The target was ThiS, a small thiamine biosynthesis protein from Piscirickettsiaceae. The site combined β-strands, neighbouring loops and a little helix, and offered both nonpolar and charged side chains to an 86-residue minibinder.

Target sequence: MTTISVRINDEIMTLPCGLSISELLTQLDYQQQNFAVALNETFVPRSQHATTPIQADDSIEIVAPMQGG

Starting binder sequence: GLVDDKNGNPVIEFVRKESKSRIIPEMRASRSLRRLISEEAFNAILLTLEEVGLYPIAILAKRVLSRRYGLKNLRVIPIEIDLDNQ

Predicted starting complex, target first:
Amino acid sequence: MTTISVRINDEIMTLPCGLSISELLTQLDYQQQNFAVALNETFVPRSQHATTPIQADDSIEIVAPMQGG
Amino acid sequence: GLVDDKNGNPVIEFVRKESKSRIIPEMRASRSLRRLISEEAFNAILLTLEEVGLYPIAILAKRVLSRRYGLKNLRVIPIEIDLDNQ
Repeated sequence: MTTISVRINDEIMTLPCGLSISELLTQLDYQQQNFAVALNETFVPRSQHATTPIQADDSIEIVAPMQGG
Repeated sequence: GLVDDKNGNPVIEFVRKESKSRIIPEMRASRSLRRLISEEAFNAILLTLEEVGLYPIAILAKRVLSRRYGLKNLRVIPIEIDLDNQ
């Protein structure tokens, strides 16, 4: 299995190559659908998560919704 | 339009107007910030605001936009509006 290194929320992680953002979120056990994502300082809307590939050395920021109300 | 704050810092307002059937996102950037955000970036942020809600976008925007454009004191203002009760 070929792997790549990426930065997620300032932490370096090793991932299988060929993942989309949608697949990354599933692999990280992010089961909520209401988080904000930026890839290389560019916002990625949720509608584009499944079609946005992750490449080596990408920088990804993920913010989950806050509880409250 | 929206202006920089009283200290000259860039400001961005995230407005999320919601009714029973519709979510209407708006983003308002002050002059100094408007000159930096491309139309493509603006649209991506707007879609994110619609799809994931007000507070995740506000948190992410402060970090990402500040880093991308070298902004030290970006002011982010989340605004929620209930269209059924205006």

The binder's second helix lay against target residues including Ala36, Phe43 and Pro45, while its third reached Glu41, Phe43, Glu61 and Val63. All structures and binding effects here were computed rather than measured, and may be mistaken. Each trial was compared with the parent sequence, meaning the best design up to that point.

In the first trial, following the introduction of alanine in place of Leu60, predicted binding was essentially unaltered. From the third helix, leucine had touched the target's Ala36, Val37, Ala38, Phe43, Glu61 and Val63, whereas alanine reached only Phe43 and Val63. A new backbone hydrogen bond from binder Glu51 to target Arg46 may have offset the loss. Leu60 was retained.

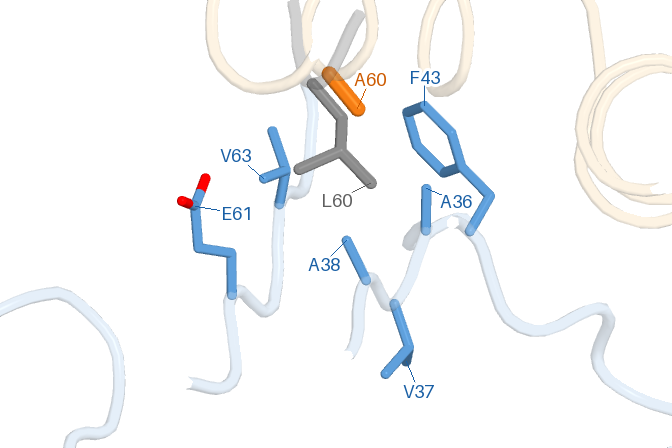
Alanine (orange) in place of Leu60 (gray), with target Ala36, Val37, Ala38, Phe43, Glu61 and Val63 in blue. Dashes in these pictures mark polar contacts in a single prediction; the text goes by what most predictions agree on, which may be fewer bonds.

The next trial concerned phenylalanine in place of Arg63 and histidine in place of Arg68: predicted binding worsened greatly. In the third helix, Arg63 had formed a salt bridge with target Glu61, and Arg68 had hydrogen-bonded to the target's Thr42 and Glu41 backbone. The variant could not be placed reliably on the target. Losing those polar interactions was a plausible cause, though the two effects could not be separated.

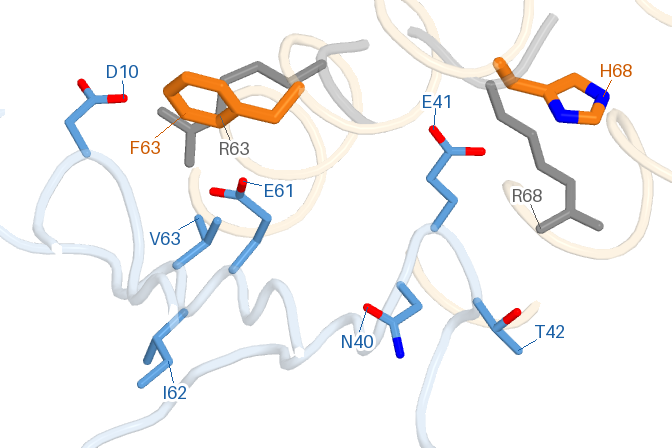
Phenylalanine in place of Arg63 and histidine in place of Arg68, near target Asp10, Glu41, Thr42 and Glu61.

With threonine in place of Glu51 and lysine in place of Arg68, modelled binding appeared enhanced. In the second helix, Thr51 still touched target Arg46 but gave up glutamate's hydrogen bond to that residue's backbone and its contact with Pro45. Lys68 preserved the interactions with target Glu41 but not Thr42. These losses did not explain the gain, but both replacements entered the parent sequence.

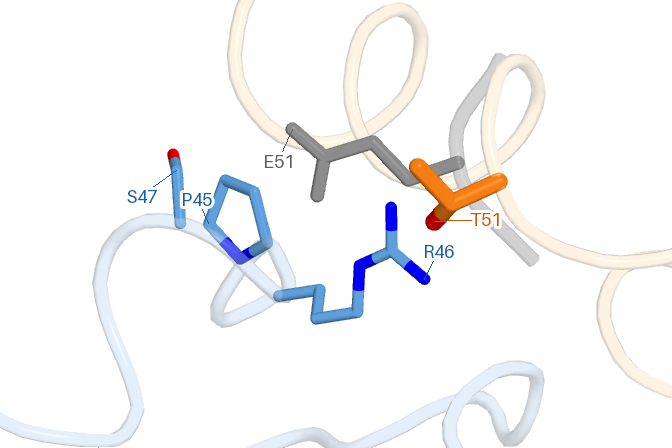
Threonine in place of Glu51, beside target Pro45, Arg46 and Ser47.

Following the introduction of histidine in place of Glu80, predicted binding was enhanced. Neither side chain, on the binder's third strand, made lasting contact with the target. Removing a negative charge might have favored approach to an acidic patch, although no contact showed this. His80 was carried forward.

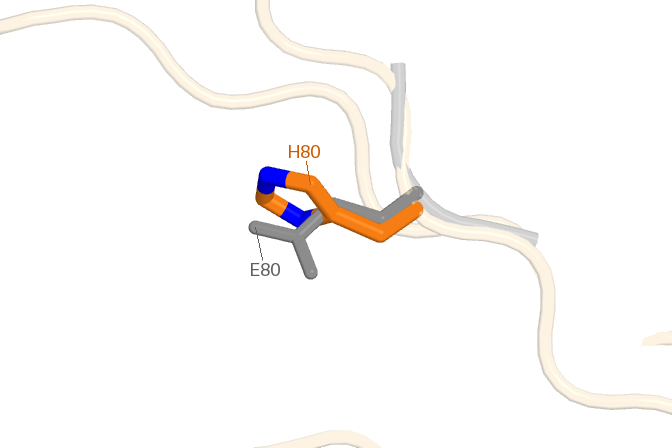
Histidine in place of Glu80, with no target residue near enough to be drawn.

For leucine in place of Arg67, the predicted consequence was much weaker binding. Leucine still rested against target Glu41 from the third helix, but it could not reproduce arginine's salt bridge to target Glu61. Nonpolar contact apparently could not stand in for the charge pair, and Arg67 stayed.

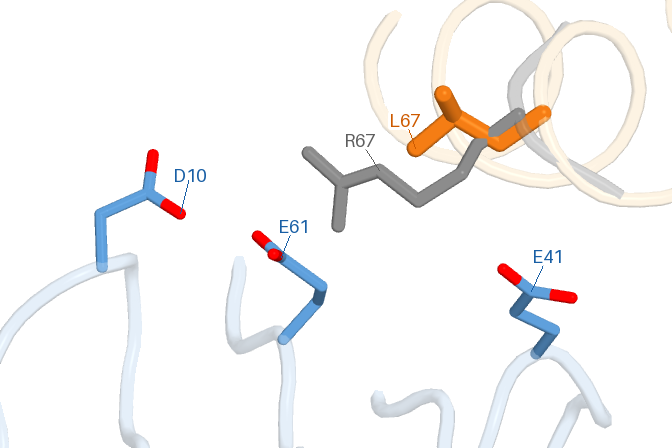
Leucine in place of Arg67, with target Asp10, Glu41 and Glu61.

With isoleucine in place of Ala44 and phenylalanine in place of Leu47, computed binding appeared sharply diminished. In the second helix, Ile44 met target Phe43 and Pro45 as alanine had, while Phe47 lost leucine's contact with Pro45. Binder Ala61 gained contact with target Phe43. The added bulk at either position may have fitted poorly, and neither replacement was kept.

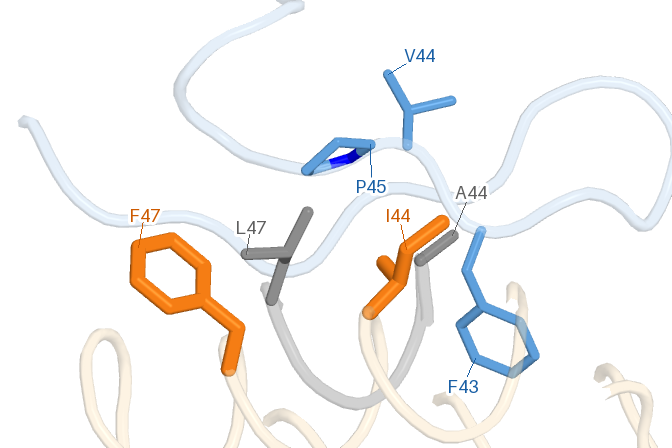
Isoleucine in place of Ala44 and phenylalanine in place of Leu47, with target Phe43, Val44 and Pro45.

Following the introduction of leucine in place of Val52, predicted binding was greatly reduced. This second-helix valine had nestled against the target's Asn34, Phe35 and Ala36, and the variant had no dependable bound arrangement. Both side chains are hydrophobic, so leucine's greater length or different branching was the likelier difficulty. Val52 remained.

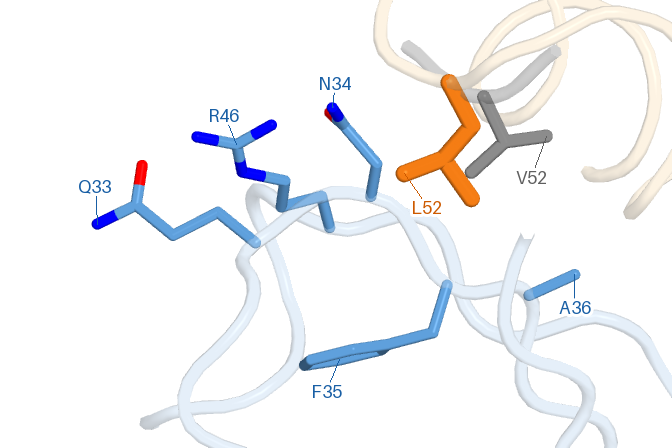
Leucine in place of Val52, near target Asn34, Phe35 and Ala36.

Next came isoleucine in place of Thr48 and valine in place of Ile57: predicted binding improved. In the second helix, Ile48 kept threonine's contacts with target Ala36 and Phe43 and extended to Val44 and Pro45. In the third, Ile57 had only grazed target Ala36 and Phe43, and valine grazed just Ala36, while binder Ala61 came against Phe43. Exchanging a hydroxyl for more hydrocarbon at position 48 plausibly suited this nonpolar patch, but its share of the gain was not isolated. Both replacements joined the parent sequence.

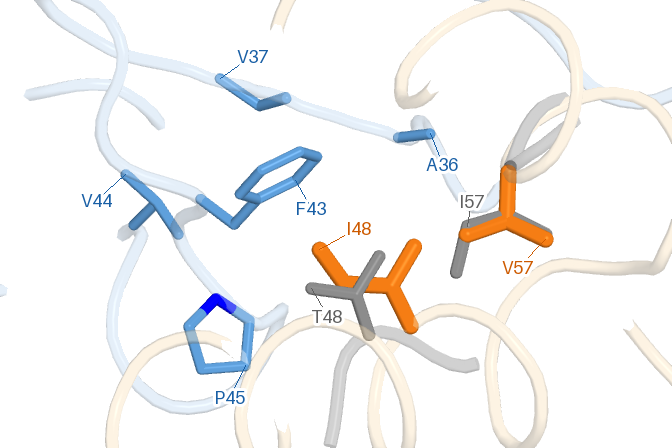
Isoleucine in place of Thr48 and valine in place of Ile57, with target Ala36, Phe43, Val44 and Pro45.

In the presence of tyrosine in place of Arg67, modelled binding appeared severely diminished. In the parent sequence, arginine now paired with target Asp10 and Glu61, despite the nearby positive charge of target Arg7. The variant's position on the target was uncertain, but tyrosine, like leucine earlier, lacked the charge those acids seemed to favor. It was set aside.

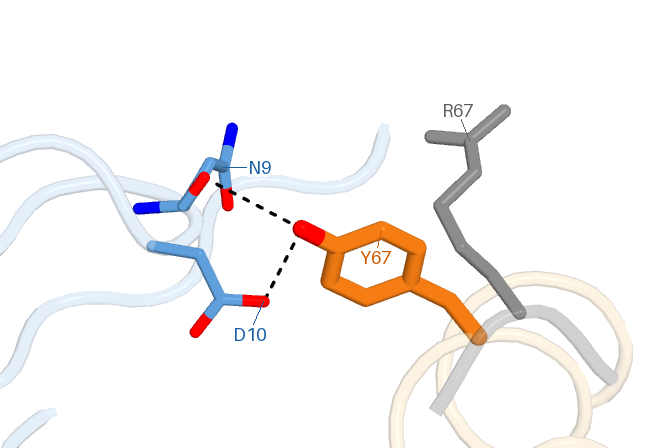
Tyrosine in place of Arg67, with the parent binder overlaid on the variant's pose near target Asn9 and Asp10.

Following the introduction of proline in place of Glu26 and glycine in place of Tyr55, predicted binding fell steeply. Glu26, in the second strand, had no steady partner on the target, and Tyr55, in the third helix, merely brushed target Met66. No reliable complex emerged, and lost contacts explained little. Proline can disrupt strands and glycine can loosen helices, so the binder's fold may have suffered. Both were dropped.

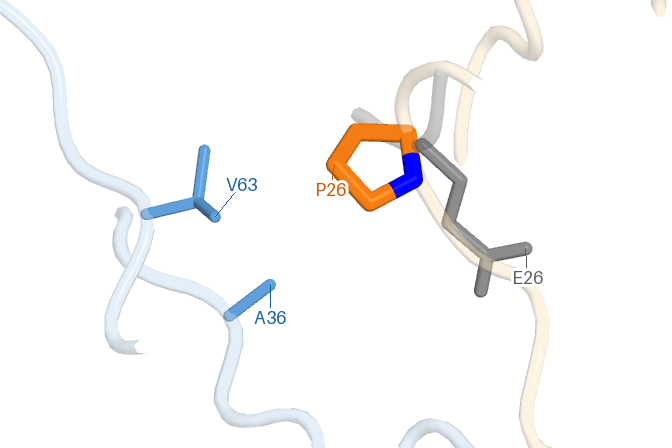
Proline in place of Glu26, with the parent binder overlaid on the variant's pose and target Ala36 and Val63 drawn.

For aspartate in place of Pro56, the computed consequence was far poorer binding. The third-helix proline had lain against target Val63, Ala64 and Pro65. The variant's placement was unresolved, but burying a carboxylate against such nonpolar neighbours would probably have been costly. Pro56 was kept.

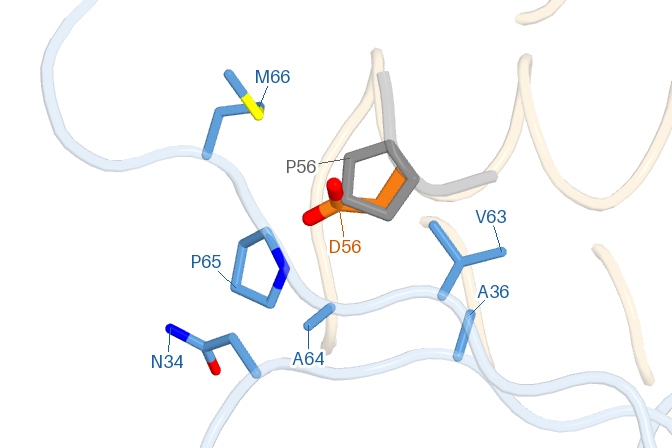
Aspartate in place of Pro56, beside target Val63, Ala64, Pro65 and Met66.

With phenylalanine in place of Ile48, predicted binding appeared greatly diminished. The ring touched the same target residues as isoleucine, but contacts shifted elsewhere. Binder Ala44 and Leu47 lost target Pro45, and binder Ile59 lost target Val63, while binder Ala41, Val52 and Arg67 gained target Phe43, Pro65 and Glu41, respectively. The larger ring may have pushed the helices into a poorer fit, and Ile48 stayed.

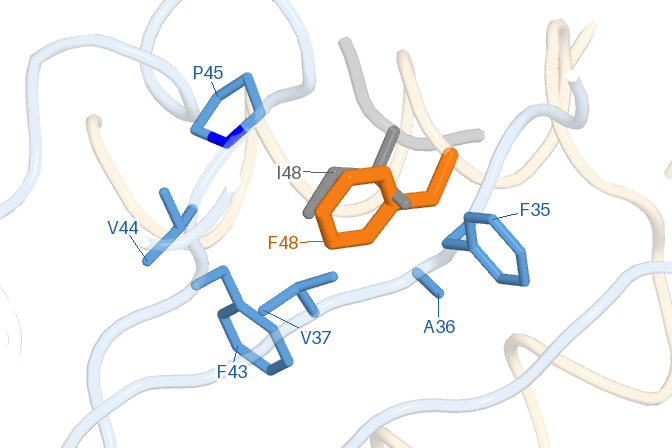
Phenylalanine in place of Ile48, with target Ala36, Phe43, Val44 and Pro45.

Following the introduction of phenylalanine in place of Tyr55, predicted binding was about the same. Removing the hydroxyl ended a glancing contact with target Met66, suggesting that neither contributed much. The parent sequence kept its tyrosine.

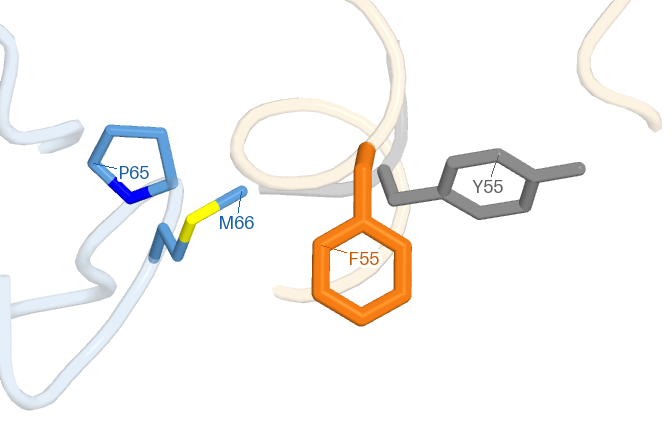
Phenylalanine in place of Tyr55, near target Pro65 and Met66.

Another trial concerned asparagine in place of Arg63: predicted binding worsened drastically. Arginine had formed salt bridges with target Asp10 and Glu61, and the variant gave no trustworthy complex. Asparagine is polar but short and neutral, so charge and reach probably mattered, consistent with the earlier trial that included phenylalanine here. Arg63 was retained.

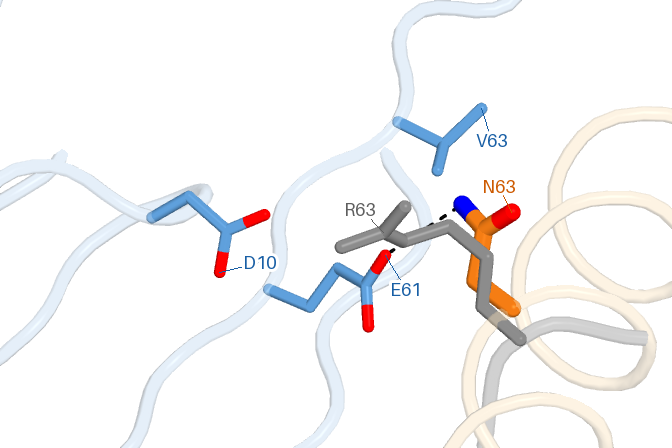
Asparagine in place of Arg63, with target Asp10, Glu61 and Val63.

With phenylalanine in place of Ala61 and asparagine in place of Lys68, modelled binding appeared much diminished. In the third helix, alanine had touched target Phe43 and lysine had lain against target Glu41. The variant could not be positioned with confidence. Crowding by the ring, loss of the long positive side chain, or both could have been responsible, and neither replacement was adopted.

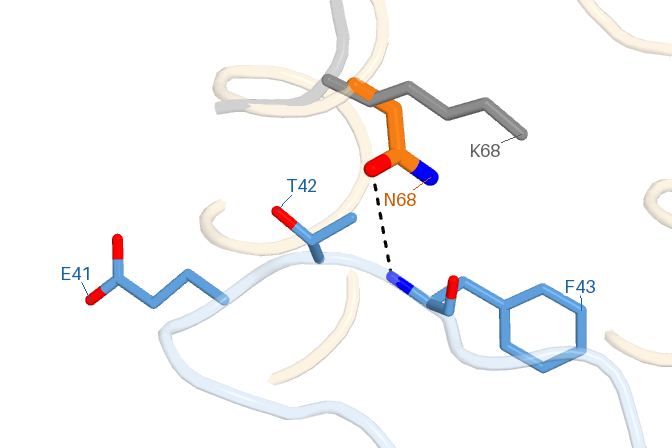
Asparagine in place of Lys68, with the parent binder overlaid on the variant's pose near target Glu41, Thr42 and Phe43.

Following the introduction of tryptophan in place of both Ala44 and Ile59, predicted binding was greatly reduced. Ala44 had fitted against target Phe43 and Pro45, and the third-helix Ile59 against target Val63. No convincing bound arrangement was found, perhaps because one or both large rings lacked room. The parent sequence stood.

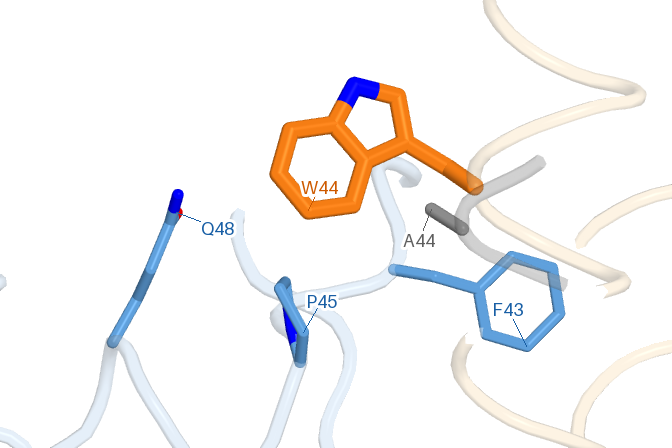
Tryptophan in place of Ala44, beside target Phe43, Pro45 and Gln48.

The best design overall came from the eighth trial and carried Ile48, Thr51, Val57, Lys68 and His80. Its interface was confidently modelled, and it was predicted to bind far better than the starting design.

Final binder sequence: GLVDDKNGNPVIEFVRKESKSRIIPEMRASRSLRRLISEEAFNAILLILETVGLYPVAILAKRVLSRKYGLKNLRVIPIHIDLDNQ

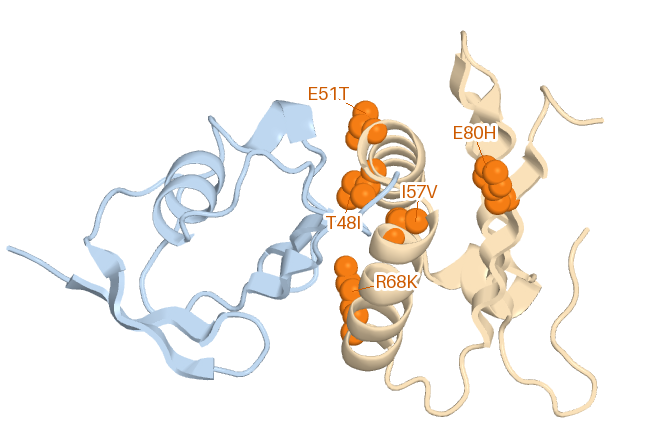
The final complex, with the target pale blue, the binder pale orange and side chains differing from the start as orange spheres.

The predictions favored closely fitted nonpolar side chains over the target's Ala36, Phe43, Pro45 and Val63. On the binder, that meant isoleucine at 48, valine at 52 and proline at 56, supported by Ala44, Leu47, Ile59, Ala61 and Val64. Leu60 contacted the target broadly yet tolerated alanine, so contact alone did not establish importance. Beside this patch, the predictions favored long, positive side chains, with binder Arg63 and Arg67 facing target Asp10 and Glu61, and binder Lys68 against target Glu41. Histidine was favored over glutamate at binder position 80, away from the interface. The predictions disfavored neutral replacements for either arginine, an acid at 56 and larger side chains at 48 or 52. Less certainly, because the replacements came in pairs, they also disfavored extra bulk at 44, 47, 59 or 61, and proline at 26 or glycine at 55.